Designing a minibinder against bacterial peptide deformylase

The target is bacterial peptide deformylase, with the sequence: MPKNHICLYPDEVLKIRAGEIGNIDLEIIDLAEDMKNIMYTAPGVGLAAPQVGFSRRLILVDPTANKEPGNLTTLINPVIIEQEGSDTDSEMCLSVPEVSVDVPRAERIVVQGVTLEGKEIRIEAEGFLARIFQHEIDHLDGKVILDYASHLKRSIYLKKRKKGKL

The starting binder is: MRPLLRVRGGERDLDRELDRLLRNIRSEEIRRAFERAARRALRELLREGRRNEEKEVEVPLRVRDEDGNEREVVSSFYIEVDDDDD

Predicted structure:
Amino acid sequence: MPKNHICLYPDEVLKIRAGEIGNIDLEIIDLAEDMKNIMYTAPGVGLAAPQVGFSRRLILVDPTANKEPGNLTTLINPVIIEQEGSDTDSEMCLSVPEVSVDVPRAERIVVQGVTLEGKEIRIEAEGFLARIFQHEIDHLDGKVILDYASHLKRSIYLKKRKKGKL
Amino acid sequence: MRPLLRVRGGERDLDRELDRLLRNIRSEEIRRAFERAARRALRELLREGRRNEEKEVEVPLRVRDEDGNEREVVSSFYIEVDDDDD
């Protein structure tokens, strides 16, 4: 059962490789629905299952952040099969609050995965949409945006986190 | 991933960032609500001299649910003013 809140760096679930989903059962369907509600309440344009405490390869992407219906993509076992170009831009992550990090991403990608209905699909994404997919797929591989930050920026962030908890 | 507007060059740059963020939004009412909130926030940040800090901006909206009922929600985005980084 997914958590009611978002896991925060440096939680261990965010640092490990998420497991593949072999069966789309009620647990996975409930997880996707819970993730949708969490992402839209935050709000976010993307969310990965590790961020809600589930080490599974499931992501949600909606570049409109629920401002318009019909833009949500739910993707199981996503894999980038093509990528072109490079663009560096600033990102913020729901699991790494109060910091933005410049992250290089491919400008265009093709992502392959499985829908909740079990259909294999391919998605061509570019620009902002491509960035969201790459951000969320990083989470499935145990990577967060702080991994792209300088050692100094990461160290300063961690000190602020510890200080705030004391 | 959170929605973020990173502004380097004042209001012209803001227009480019808004277009990127709002590209998939077809409702003019929603687009204008975000534009008003973003311009107000930018002017406040410039007036205060705040740079390289993300600020959350709340945007009250009226949206239609799947049943066609209108309801009010509060959306948000982050904005950061950045002149001479890198």

All structures and binding effects described here are computed, and none is measured.

Problem: Binder loop residue Ile25 rests against target Thr64, Lys67 and Glu68. What follows from changing Ile25 to Lys?

Solution: The modelled interface deteriorates, and the variant has no reliable predicted placement. A positive charge may be unwelcome beside target Lys67.

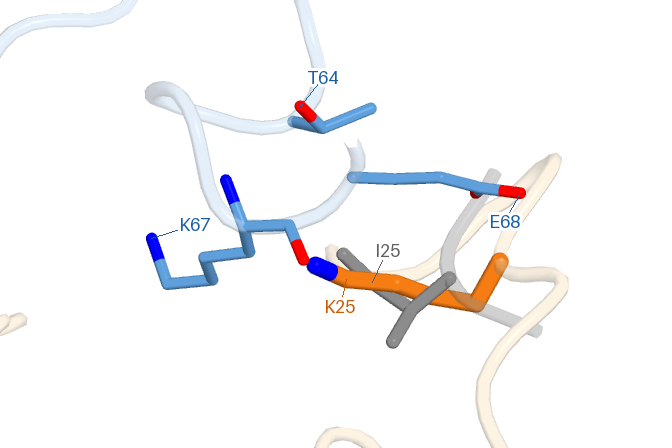
Ile25 to Lys near target Thr64, Lys67 and Glu68, with the old side chain gray, the new orange and target residues blue. In every panel, a dashed line is a polar contact in that particular model; the text goes by what most predictions agree on, which may be fewer bonds.

Problem: Binder loop residue Arg2 hydrogen-bonds to the backbone of target Ala42, Pro43 and Met92 and lies against Met92 and Leu94. Leu21, in the first helix, grazes target Pro63. What do Arg2 to Glu and Leu21 to Asp do?

Solution: Together they make the modelled interface deteriorate. No binding arrangement is predicted with confidence. Either acid could be a poor match for its nonpolar neighbors.

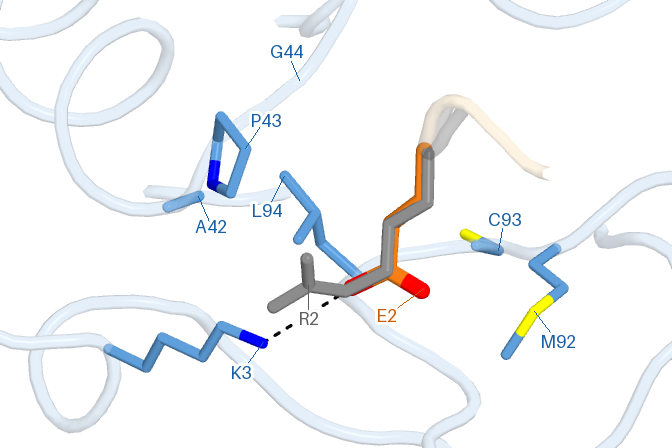
Arg2 to Glu, with target Ala42, Pro43, Met92 and Leu94.

Problem: Leu4, in the binder's first strand, touches target Ser90 and Met92, while Glu72 in the third has no lasting contact. How does a variant with Leu4 to Phe and Glu72 to Asp fare?

Solution: The modelled interface improves, making this the current lead. Phe4 also reaches target Ser100, and binder Arg8 gains a salt bridge to target Asp102. Asp72 stays out of contact, so the ring is the likelier cause, though it is not tested alone.

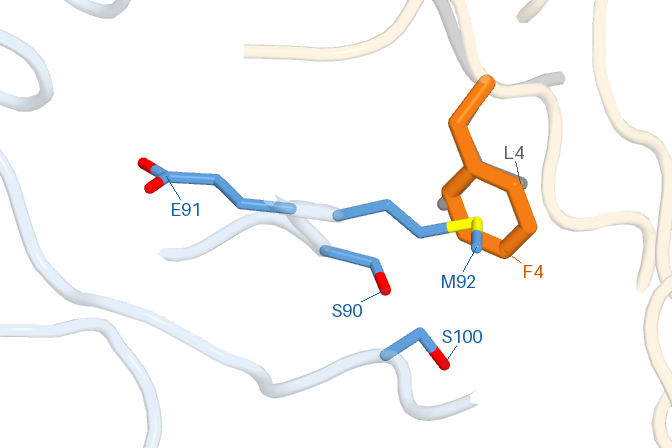
Leu4 to Phe, with target Ser90, Glu91, Met92 and Ser100.

Problem: Binder Arg2 and third-strand Tyr78 both lean on target Met92. What happens with Arg2 to Tyr and Tyr78 to Trp?

Solution: The modelled interface improves greatly, and both replacements carry forward. Tyr2 keeps the backbone hydrogen bond and its packing while adding target Cys93, and Trp78 stays on Met92. Broad rings plausibly suit this nonpolar patch, but their contributions cannot be separated.

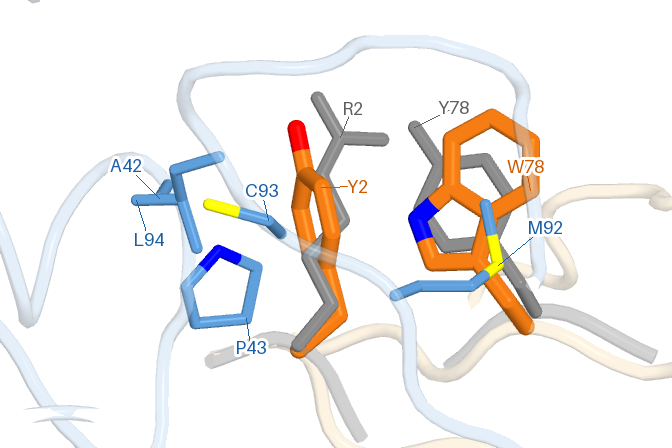
Arg2 to Tyr and Tyr78 to Trp, with target Met92, Cys93 and Leu94.

Problem: Binder Phe4 covers target Ser90, Met92 and Ser100, and loop residue Glu66 meets target Pro69. What comes of Phe4 to Leu with Glu66 to Tyr?

Solution: This pair makes the modelled interface deteriorate. Leu4 trades target Ser100 for Glu91, and Tyr66 holds no steady contact. Either loss could matter.

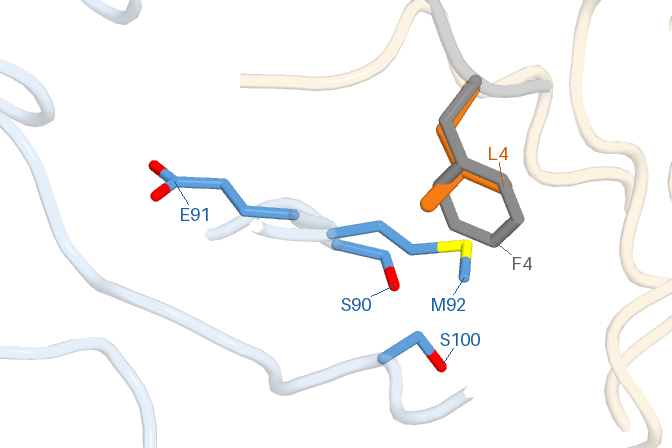
Phe4 to Leu, with target Ser90, Glu91, Met92 and Ser100.

Problem: Binder loop residue Ser27 hydrogen-bonds through its backbone to target Glu68. What if Ser27 to Lys accompanies Phe4 to Leu, at the site by target Ser100?

Solution: The modelled interface deteriorates sharply. Lys27 keeps the backbone bond, while Leu4 again misses target Ser100. Leucine's shorter reach may contribute, but the contacts do not explain so large a drop.

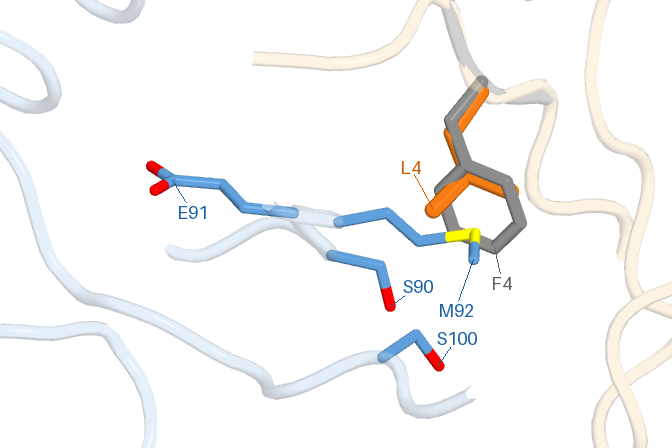
Phe4 to Leu, beside target Ser90, Met92 and Ser100.

Problem: Glu17, in the binder's first helix, sits near the like charge of target Asp89. What is the effect of Glu17 to Lys?

Solution: The modelled interface is essentially unchanged, so the current lead stays. Lys17 only brushes Asp89 and forms no salt bridge, suggesting that this charge matters little.

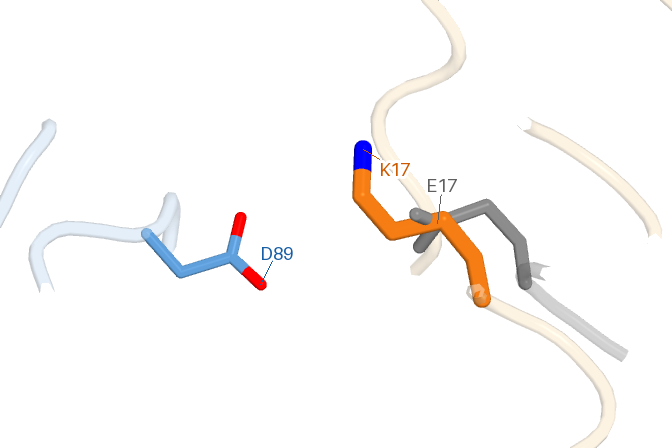
Glu17 to Lys, with target Asp89.

Problem: In the binder, loop residue Asn24 touches target Pro63, and Ile25 lies along target Thr64, Lys67 and Glu68. How do Asn24 to Asp and Ile25 to Arg perform?

Solution: A large deterioration of the modelled interface follows. Asp24 stays on Pro63. Arg25 hydrogen-bonds to the Thr64 backbone but leaves Lys67 and Glu68, and the new bond may not repay that lost packing.

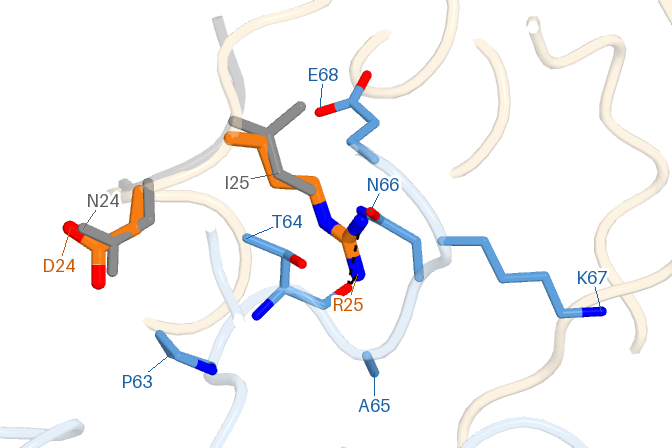
Ile25 to Arg and Asn24 to Asp, with the target loop from Pro63 to Glu68.

Problem: Ser76, in the binder's third strand, just reaches target Pro43. What does Ser76 to Asn do?

Solution: The modelled interface deteriorates, although Asn76 sits more fully against Pro43. The contacts offer no clear explanation.

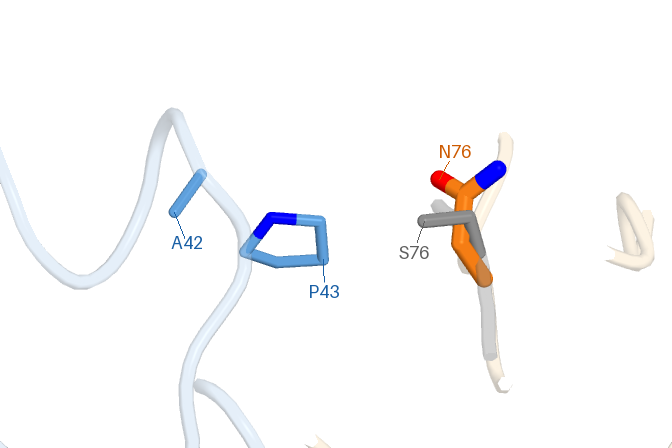
Ser76 to Asn, with target Ala42 and Pro43.

Problem: Phe34, in the binder's second helix, presses on target Lys67. What results from Phe34 to Ile?

Solution: The modelled interface improves, and the variant becomes the current lead. Ile34 still touches Lys67, and binder Ser75 now hydrogen-bonds to it, while contacts with target Glu68 shift. A smaller side chain may let the lysine settle better.

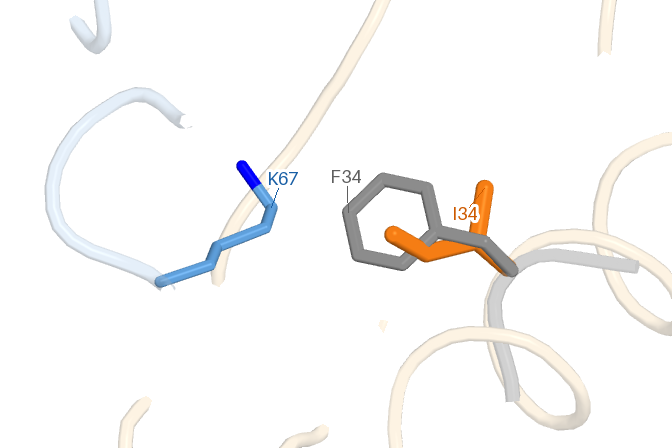
Phe34 to Ile, with target Lys67.

Problem: Binder loop residue Glu54 contacts target Met92, Val99 and Ser100, hydrogen-bonding to the serine's side chain and backbone. How does Glu54 to Asp turn out?

Solution: The modelled interface deteriorates markedly. Asp54 retains only Met92. It probably keeps the cost of a charge near nonpolar groups without the reach to Val99 and Ser100.

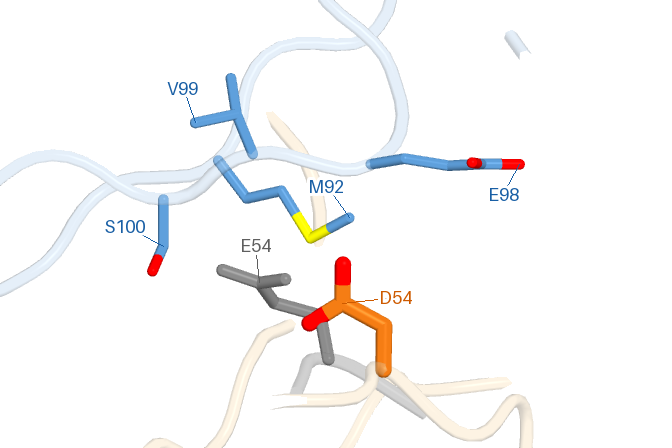
Glu54 to Asp, with target Met92, Glu98, Val99 and Ser100.

Problem: Binder Phe4 now spans target Ser90, Glu91, Met92 and Ser100, and first-helix Arg20 lies on target Phe128. What about Phe4 to Trp with Arg20 to Asn?

Solution: Here the modelled interface deteriorates greatly. Trp4 loses Glu91, Asn20 scarcely reaches Phe128, and binder Arg6 loses a salt bridge to target Asp89. An oversized ring, a shortened side chain or both may be responsible.

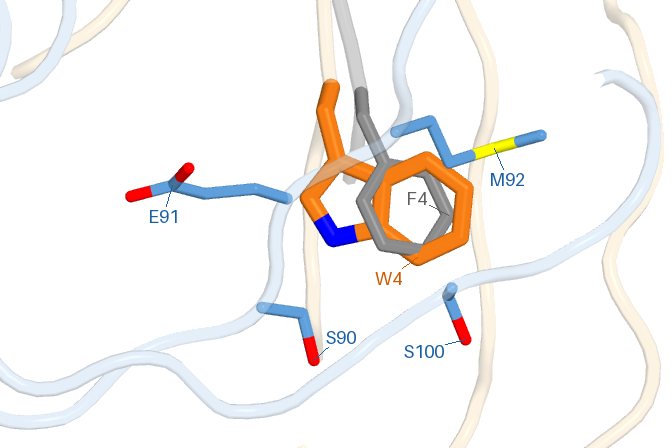
Phe4 to Trp, with target Ser90, Glu91, Met92 and Ser100.

Problem: Binder Arg20 rests on target Phe128, and Ile25 on target Thr64 and Lys67. What follows from Arg20 to Phe and Ile25 to Glu?

Solution: The modelled interface deteriorates severely, leaving no trustworthy placement. Binder position 25 has now fared poorly with either charge, which suggests a need for nonpolar packing, though Phe20 may share the blame.

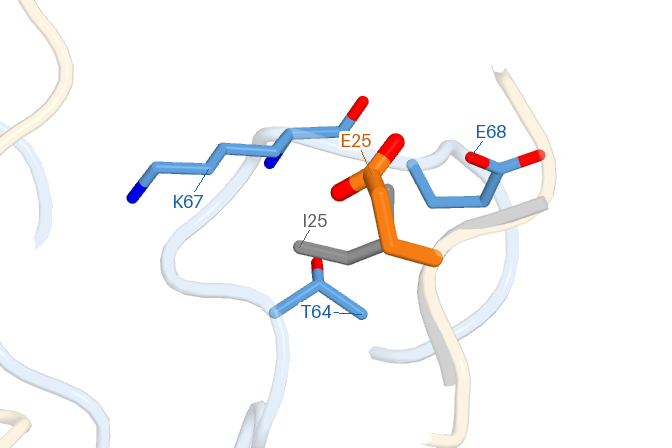
Ile25 to Glu, with the variant laid onto the earlier design's pose beside target Thr64, Lys67 and Glu68.

Problem: Binder Glu54 still lies against target Met92 and Val99 and hydrogen-bonds to Ser100. What does Glu54 to Ile bring?

Solution: The modelled interface improves, giving a new current lead. Ile54 gives up Ser100 and nestles against target Met92, Glu98 and Val99. Binder Val63 also gains target Lys67, and binder Ser76 and Trp78 gain target Pro43. Nonpolar packing here appears to be worth more than the hydrogen bonds.

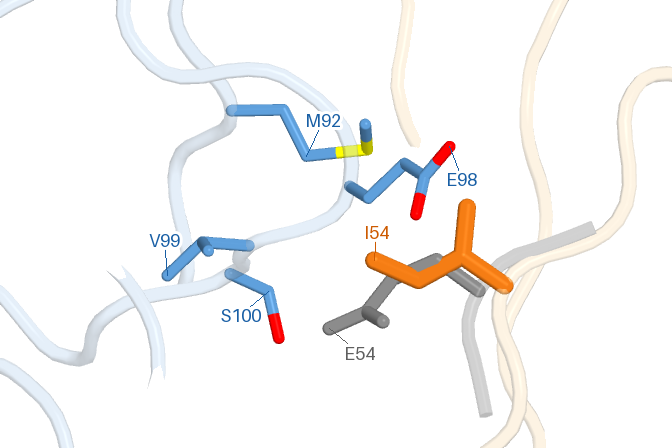
Glu54 to Ile, with target Met92, Glu98, Val99 and Ser100.

Problem: Asp15, in the binder's first helix, has no lasting contact, and binder Glu66 now skims target Pro69 and Gly70. What do Asp15 to Glu and Glu66 to Ala change?

Solution: The modelled interface holds about level, and neither replacement is kept. Glu15 stays out of contact and Ala66 grazes Pro69, so both positions seem peripheral.

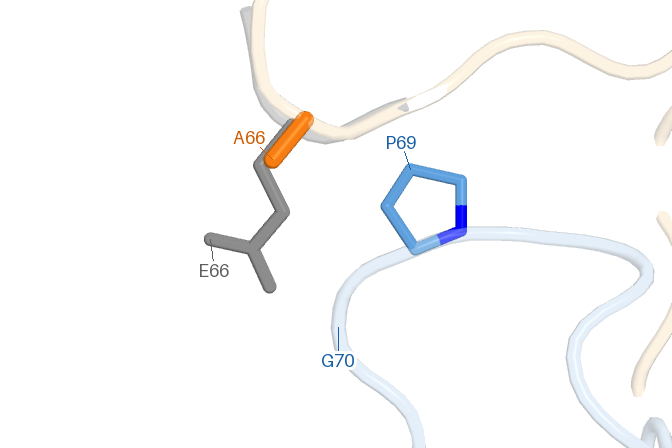
Glu66 to Ala, with target Pro69 and Gly70.

Problem: Binder loop residue Pro3 sits against target Gly44 and Val45. What is the result of Pro3 to Ser?

Solution: There is a steep deterioration in the modelled interface. Ser3 makes only glancing contacts, and binder Ile30 and Val63 lose target Lys67. Proline probably supplies both nonpolar surface and a stiff backbone that positions its neighbors.

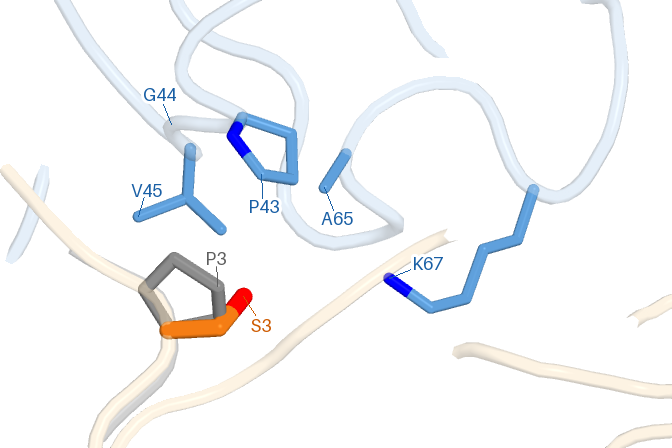
Pro3 to Ser, with target Pro43, Gly44, Val45 and Lys67.

Problem: Binder Leu21 now leans on target Phe128. How does Leu21 to Tyr fare?

Solution: The modelled interface is much the same, and leucine stays. Tyr21 also meets Phe128, while binder Ile25 loses target Lys67. The ring seems to offer no net gain.

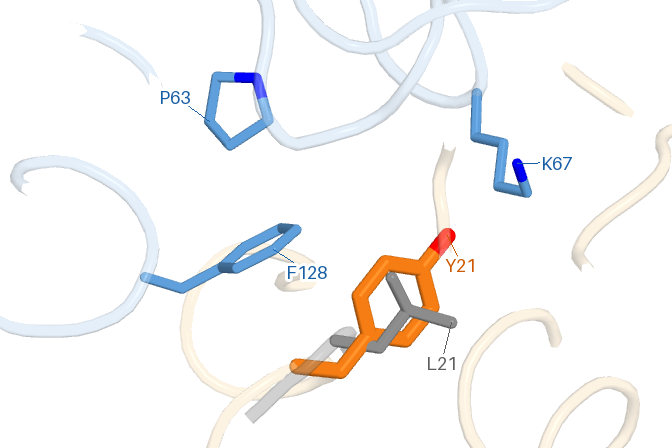
Leu21 to Tyr, with target Pro63, Lys67 and Phe128.

The best design overall carries Arg2 to Tyr, Leu4 to Phe, Phe34 to Ile, Glu54 to Ile, Glu72 to Asp and Tyr78 to Trp. Its modelled interface is confidently placed and greatly improved over the start.

Its sequence is: MYPFLRVRGGERDLDRELDRLLRNIRSEEIRRAIERAARRALRELLREGRRNEIKEVEVPLRVRDEDGNERDVVSSFWIEVDDDDD

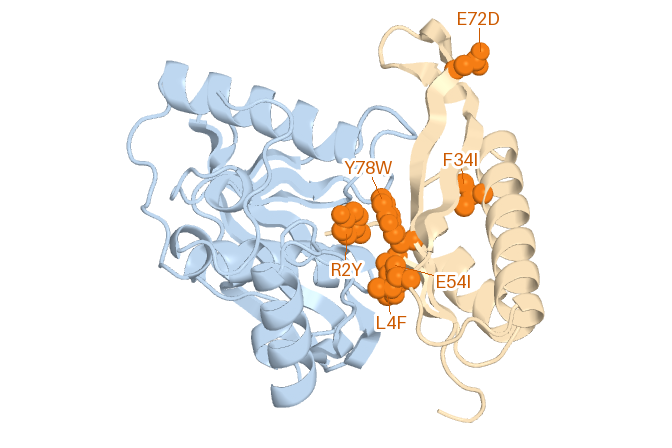
The final complex, with the target pale blue, the binder pale orange and side chains that differ from the start as orange spheres.

The predictions favor a binder whose amino terminus fits closely into the target. Binder Met1, never varied, hydrogen-bonds to target Val45, Gly46 and Glu136 and packs among Phe128, Ile132 and His135. Behind it, they favor proline at binder position 3, with Tyr2, Phe4, Ile54 and Trp78 forming a nonpolar cluster around target Met92, although the aromatic residues are tested only in pairs of replacements. Around target Lys67, isoleucine is preferred at binder positions 25 and 34. Binder Arg6 and Arg8 pair with target Asp102, and binder Arg20 pairs with target Asp89 while resting on Phe128.

The predictions argue against charge at binder position 25, aspartate at 54, serine at 3 and asparagine at 76. Less certainly, they disfavor an acid at binder position 2, leucine or tryptophan at 4, and replacing Arg20.